The surface this nanobody covers is a patch of strands and adjoining loops on a cupin type-2 domain-containing protein from Simkania. All structures and effects described here come from computation, not from experiment.

Target sequence: MEKRFHFQAMEWEPIKNKLSIRQVDGKNITILNAQFEKGCLVERHQHANEQVSYVLKGCLKGTVGENEYLLKEGDAILIPPNIPHDWKALEDTITLEVFSPTREKPQFND

Starting nanobody: QVQLVESGGGLVQAGGSLRLSCAASGSGSNFSAMGWYRQAPGKQREVVATSFSDGNTNYADSVKGRFTISRDNDKNTVDLQMNNLKPEDTADYYCRAYLLGPGFHPYTYWGQGTQVTVSS

Backbone model:
Amino acid sequence: MEKRFHFQAMEWEPIKNKLSIRQVDGKNITILNAQFEKGCLVERHQHANEQVSYVLKGCLKGTVGENEYLLKEGDAILIPPNIPHDWKALEDTITLEVFSPTREKPQFND
Amino acid sequence: QVQLVESGGGLVQAGGSLRLSCAASGSGSNFSAMGWYRQAPGKQREVVATSFSDGNTNYADSVKGRFTISRDNDKNTVDLQMNNLKPEDTADYYCRAYLLGPGFHPYTYWGQGTQVTVSS
């Protein structure tokens, strides 16, 4: 069943200092906005999901695999499964993040 | 298995105070954030206050100056001291915790909630 949602009406989830998200999970895809305050660090990590990061506003600097990248408004990067990556927000930044498969998360209640 | 258990809710007159407490049991994980949300009748759930593992805190504008969040990382507890309570603070209050997994994917946990009623 199709479902409509309006990201601009969704509240930001403050998952760590300087980093908030608003996230929708489909069956096969996760899509989210990430909001980075200037100076936010996303430490080097990896995951099995393929990921696309699209900078909607602002600027990210970081590493994917062994290569360094500077992503500005309108830039996107595809991160293959299990490739280490990290980011630093050089200014207040908003991204669109897409993951496949859907990021599974444990449910505490039900 | 992480479980969050809230306590401290109840009925209080306007201008009064309550202290909410939330304890995380089960795994001794280092949560990236712990905090409080509330949901008033007919309204969307909203963030009230968040305490981050680095010691920083955030508050909703509507509670700033009246509520204080505090966290004990050794006991995995988070408390919300609510002062100068108003009828509009009436809501179910929920504890929430965030544990960051690989890829900064948040594993999120909710408590069952505790009701706060502020009478005029």

Numbering runs sequentially along each chain, without an antibody scheme.

## Candidate 1: L100I

Problem: Leu100, in the binder's CDR3, packs against target Ile15 and Lys16. What does its isomer do in L100I?

Solution: The candidate scores far above the start and becomes the running best. Ile100 only grazes Ile15, while binder Phe104 trades target Glu43 for Leu19 and gains a backbone hydrogen bond to target Arg103. Branching nearer the backbone may reseat the loop.

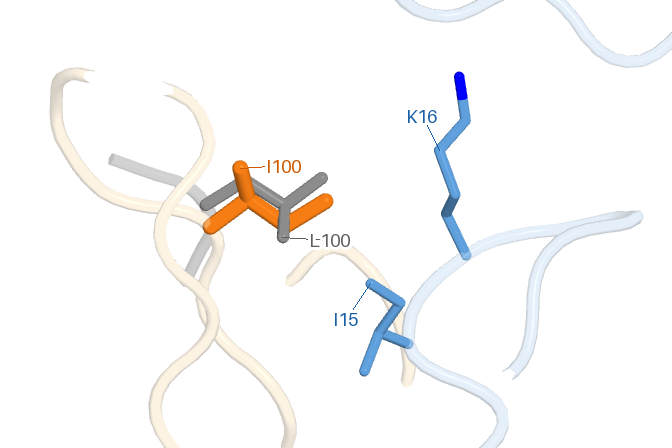
L100I beside target Ile15 and Lys16, with the old side chain gray, the new one orange and target residues blue. Only one of the repeated predictions is pictured each time, with dashes for its possible hydrogen bonds; the discussion ignores those that don't recur across predictions.

## Candidate 2: G103P

Problem: Gly103 in CDR3 lightly touches target His45, Gln46, His47 and Arg103. How does G103P fare?

Solution: It is predicted to destabilize the complex greatly, and no reliable binding mode emerges. Proline may forbid a backbone shape that glycine allows.

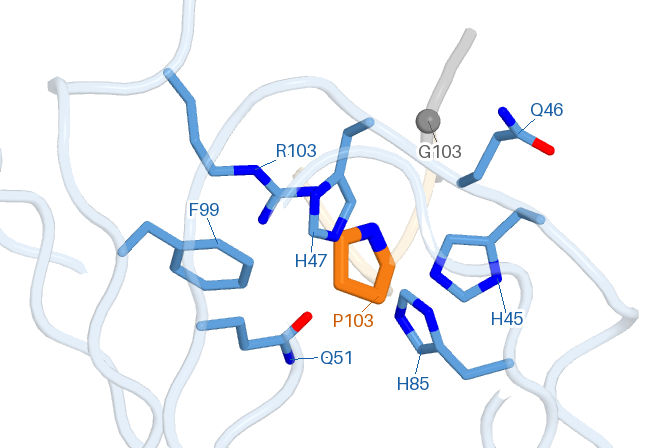
G103P laid onto the earlier design's pose, near target His45, Gln46, His47 and Arg103.

## Candidate 3: I100P

Problem: Binder Ile100 makes only slight contact with target Ile15. What follows from I100P?

Solution: The candidate scores far below the running best and cannot be placed with confidence. Proline's ring could distort CDR3.

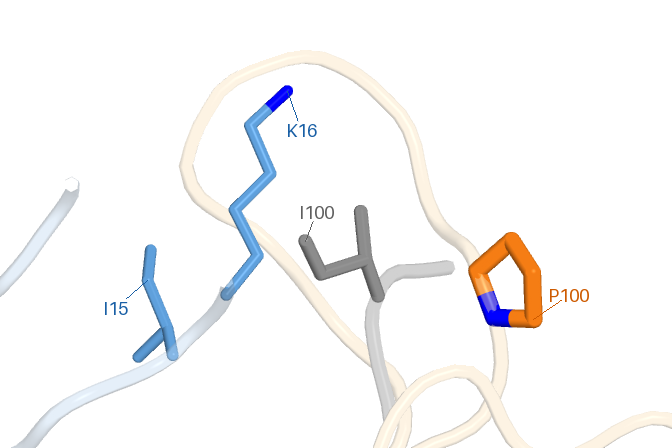
I100P with target Ile15 and Lys16.

## Candidate 4: G103N

Problem: G103N puts a polar side chain where binder Gly103 brushes target His45 to His47 and Arg103. What is the effect?

Solution: Affinity is expected to fall sharply, and the docking is uncertain. Together with the proline result, this suggests a need for glycine's small size or flexibility.

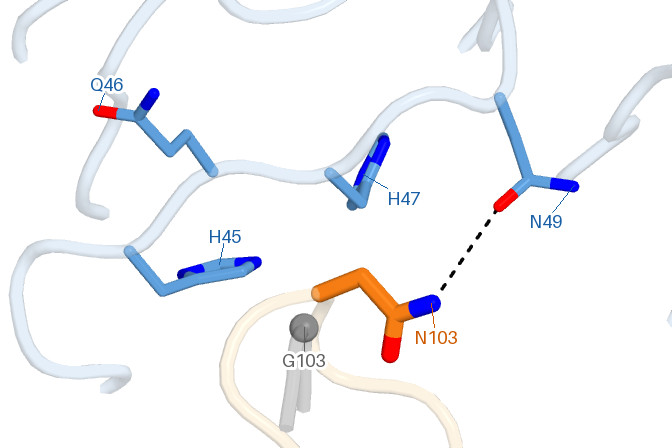
G103N near target His45, Gln46, His47 and Asn49.

## Candidate 5: R96Y

Problem: Arg96 in CDR3 forms a salt bridge with target Glu13. What happens with R96Y?

Solution: The edit is predicted to destabilize the complex severely, leaving no dependable pose. Tyrosine can donate a hydrogen bond, but probably cannot replace the positive charge.

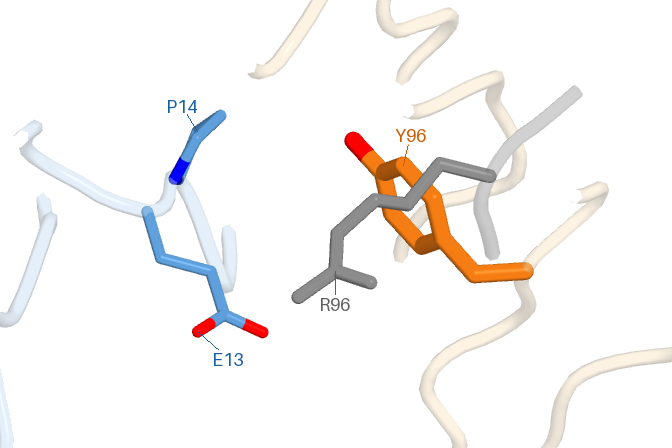
R96Y facing target Glu13 and Pro14.

## Candidate 6: S27Y, D54I, Y107S

Problem: Ser27 in CDR1 has no steady target contact, and Asp54 in CDR2 hydrogen-bonds to target Asn17. Tyr107 in CDR3 packs against target Lys105 and Pro106 and hydrogen-bonds to the nearby backbone. How do S27Y, D54I and Y107S fare together?

Solution: They score far below the running best, with no trustworthy placement. Losing a polar partner or an aromatic ring could matter, but the effects cannot be separated.

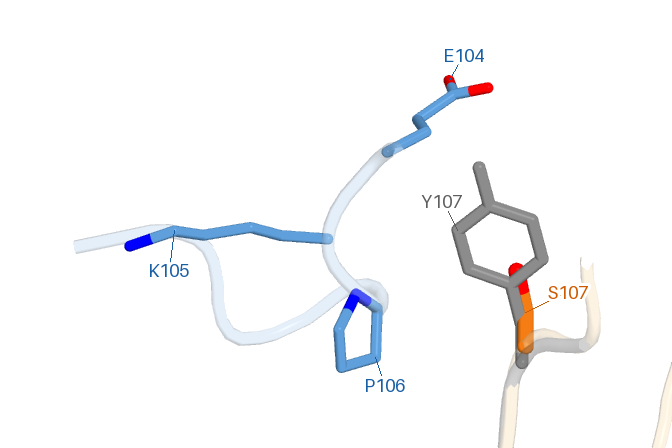
Y107S beside target Glu104, Lys105 and Pro106.

## Candidate 7: S32N

Problem: Ser32 in CDR1 hydrogen-bonds to the backbone of target Ile15. What does the larger amide of S32N do?

Solution: It is expected to reduce affinity greatly, and the binder's position becomes uncertain. Asparagine may be too long to bond where the short hydroxyl does.

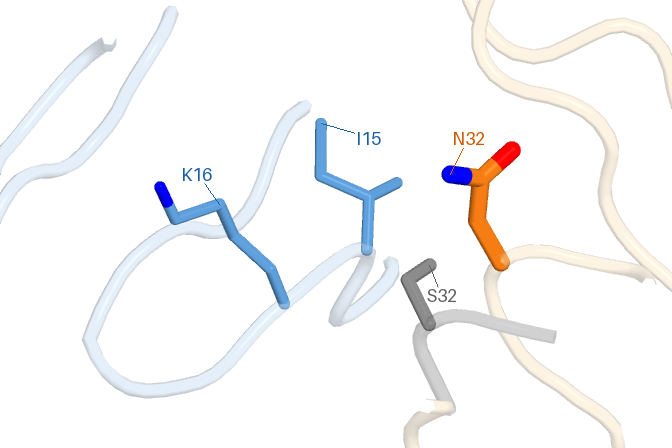
S32N next to target Ile15 and Lys16.

## Candidate 8: P106M

Problem: Pro106 in CDR3 rests against target Ile15 and Ile21. How does P106M suit this hydrophobic spot?

Solution: The candidate falls far below the running best and yields no convincing pose. Methionine is nonpolar, but perhaps too long or flexible here.

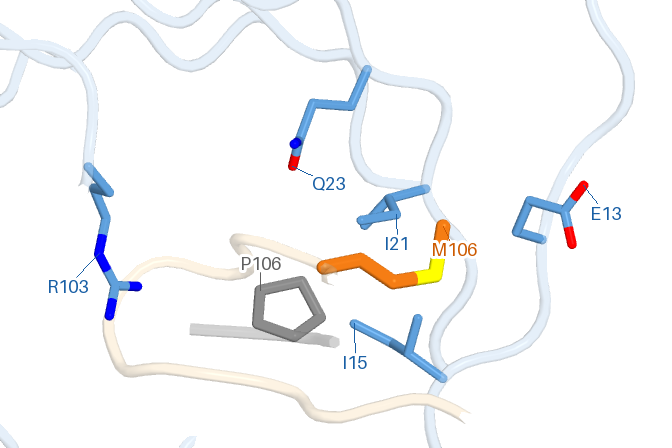
P106M near target Ile15 and Ile21.

## Candidate 9: I100V

Problem: Binder Ile100 just reaches target Ile15. What does removing one carbon with I100V change?

Solution: The complex is predicted to be far less stable, with no settled arrangement. Branching alone therefore cannot explain isoleucine's advantage over leucine. Size may matter too, though the sparse contacts do not explain such sensitivity.

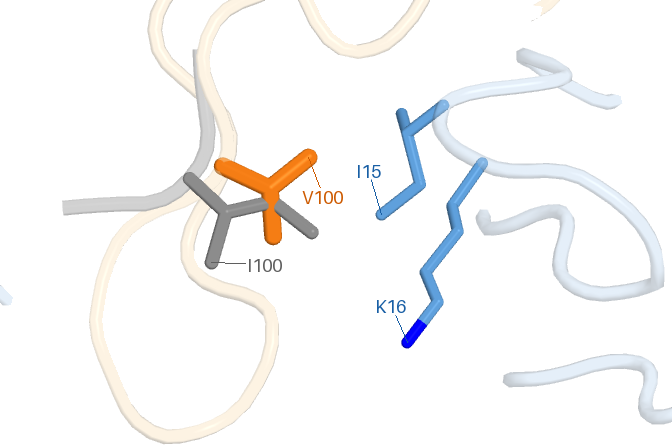
I100V with target Ile15 and Lys16.

## Candidate 10: S32L

Problem: S32L puts a nonpolar side chain where binder Ser32 bonds to the backbone of target Ile15. What results?

Solution: It scores far below the running best and lacks a credible pose. Leucine, like asparagine, probably crowds the site, and its side chain cannot hydrogen-bond.

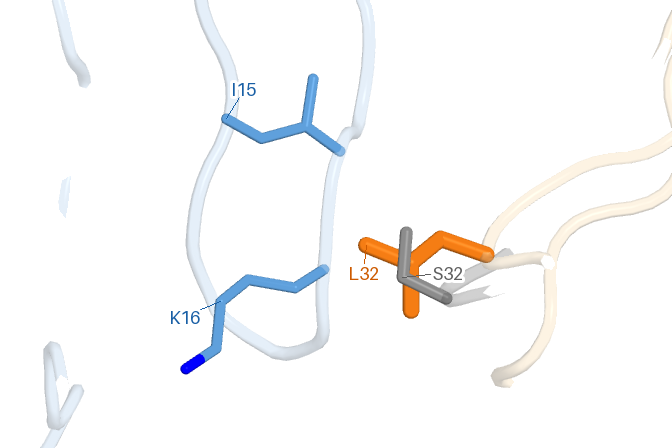
S32L next to target Ile15 and Lys16.

## Candidate 11: Y109Q

Problem: Tyr109 in CDR3 skims target Phe108. What does Y109Q do?

Solution: It scores about level with the running best and is not carried forward. Gln109 packs against Phe108, as binder Phe31 and Tyr107 now do. Extra contact at this edge apparently adds little.

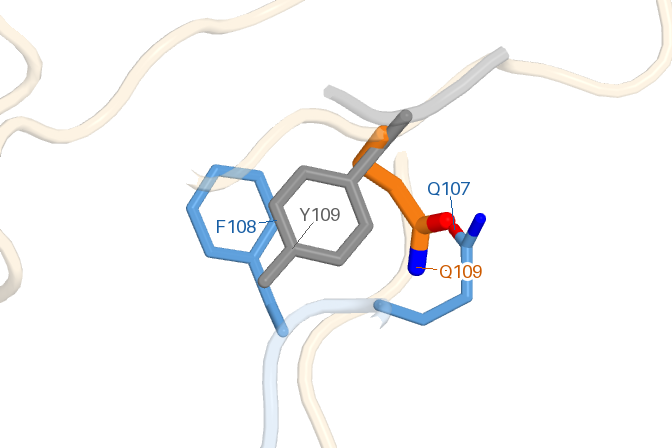
Y109Q near target Gln107 and Phe108.

## Candidate 12: P106I

Problem: Binder Pro106 lies against target Ile15 and Ile21. How does the branched side chain of P106I fare?

Solution: It is expected to enhance affinity and joins L100I in the running best. Ile106 packs against Ile15, and binder Thr50 meets target Pro14, although binder His105 loses a hydrogen bond to target Arg103. Isoleucine may fit this nonpolar patch better than proline or the longer methionine.

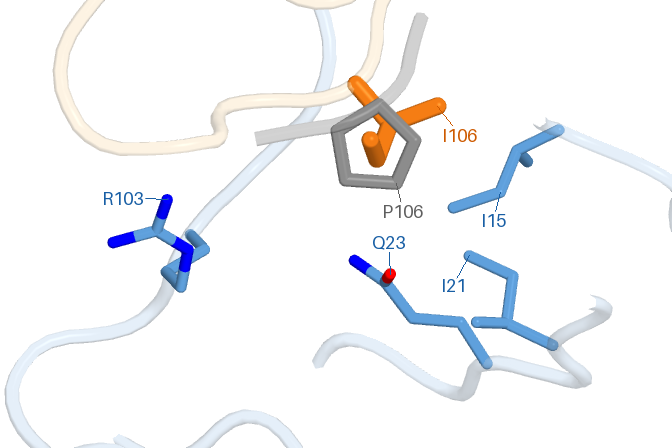
P106I near target Ile15 and Ile21.

## Candidate 13: N56Q, G103K, F104S

Problem: Asn56 in CDR2 packs against target Asn17, and the backbones of binder Gly103 and Phe104 hydrogen-bond to target Arg103. Phe104 also covers target Leu19, Val42 and His45. What do N56Q, G103K and F104S do together?

Solution: They are predicted to destabilize the complex greatly, and no pose is reliable. Replacing the glycine or removing the ring could each be costly, but neither is isolated here.

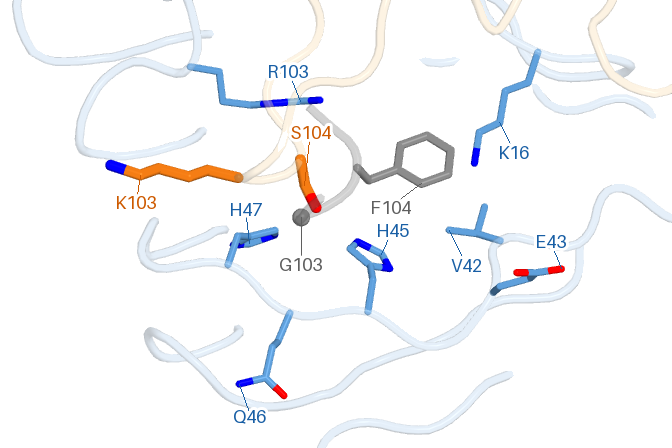
F104S and G103K near target Val42, His45 and Arg103.

## Candidate 14: N58K, Y98F, T108G

Problem: Asn58 in CDR2 has no steady target contact. In CDR3, Tyr98 packs along target Glu13, Pro14 and Ile15 and hydrogen-bonds to Glu13, while Thr108 grazes target Lys105 and Phe108. What comes of N58K, Y98F and T108G?

Solution: The candidate scores above the running best, and all three edits are carried forward. Lys58 forms a salt bridge with target Glu37, Phe98 keeps the packing without the hydrogen bond, and Gly108 has no lasting contact. Binder Ala33, Tyr37 and Val47 gain contacts with target Ile15, Glu13 and Glu11, respectively. The new charge pair may help, but no edit can take sole credit.

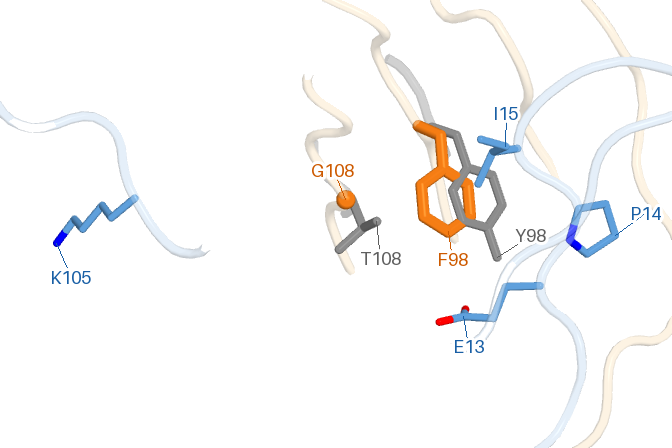
Y98F and T108G with target Glu13, Pro14, Ile15 and Lys105.

## Candidate 15: R96L

Problem: Binder Arg96 pairs with target Glu13. What happens when R96L makes it nonpolar?

Solution: The edit is expected to reduce affinity and is dropped. Leu96 hardly reaches Glu13, and binder Tyr37 loses its hydrogen bond to that residue. Binder Arg45 takes over the salt bridge, perhaps compensating in part. As with tyrosine, losing the charge at this position seems costly.

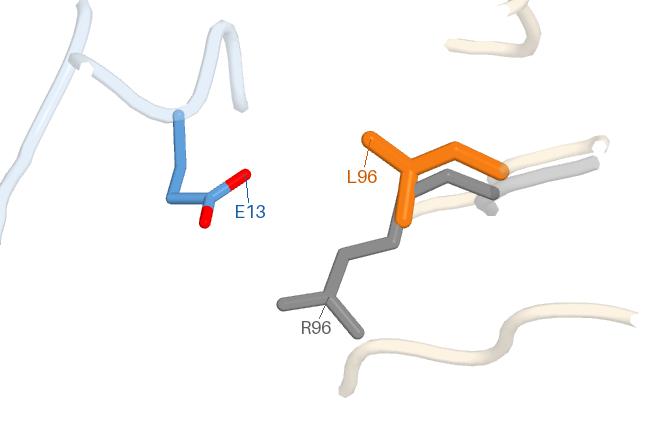
R96L facing target Glu13.

## Candidate 16: A33L

Problem: Ala33 in CDR1 packs against target Ile15. What does the added bulk of A33L do?

Solution: The candidate scores far below the running best. Leu33 reaches target Pro14 as well as Ile15, and backbone hydrogen bonds form to target Gln107 and Asn109. However, binder Val47 loses target Glu11, and Tyr37 stops packing against Glu13. Leucine may push the framework out of place.

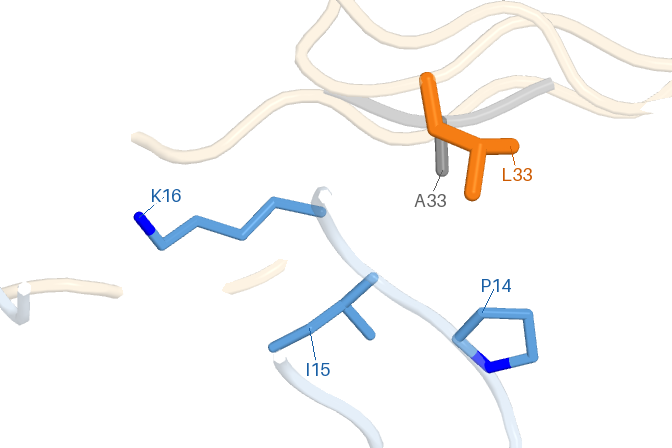
A33L beside target Pro14, Ile15 and Lys16.

## What this target wants

The overall best is candidate 14, which carries N58K, Y98F, L100I, P106I and T108G. It scores far above the start, with a confidently predicted interface.

Final nanobody: QVQLVESGGGLVQAGGSLRLSCAASGSGSNFSAMGWYRQAPGKQREVVATSFSDGNTKYADSVKGRFTISRDNDKNTVDLQMNNLKPEDTADYYCRAFLIGPGFHIYGYWGQGTQVTVSS

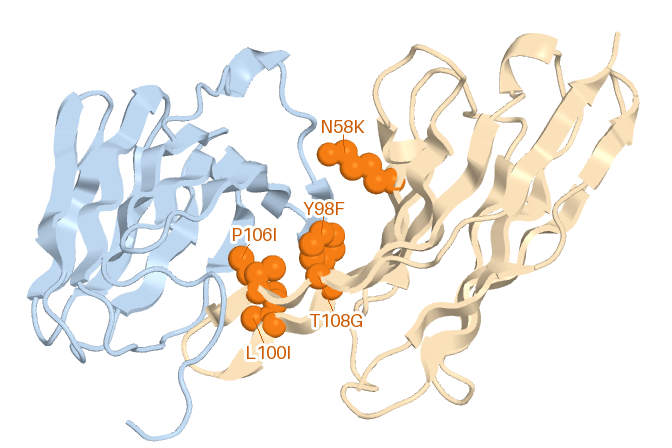
The final complex, with the target pale blue, the binder pale orange and side chains that differ from the start as orange spheres.

The predictions favor a close fit along target Glu13 to Asn17. Glu13 is best met by the positive charge of binder Arg96, supported by a hydrogen bond from Tyr37. Around target Ile15, they favor small binder residues, Ser32 and Ala33, an aromatic ring at 98, and isoleucine at both 100 and 106.

The modelled interface also uses binder Phe52, Asp54 and Asn56 around target Asn17, and binder Lys58 opposite Glu37. Binder Phe104 covers target Leu19, Val42 and His45, and Tyr107 rests on target Pro106. None of these binder residues was tested alone.

The predictions disfavor enlarging binder positions 32 or 33, replacing Gly103, neutralizing Arg96, and putting proline or valine at 100 or methionine at 106. Side-chain shape appears to matter more than simply adding contact.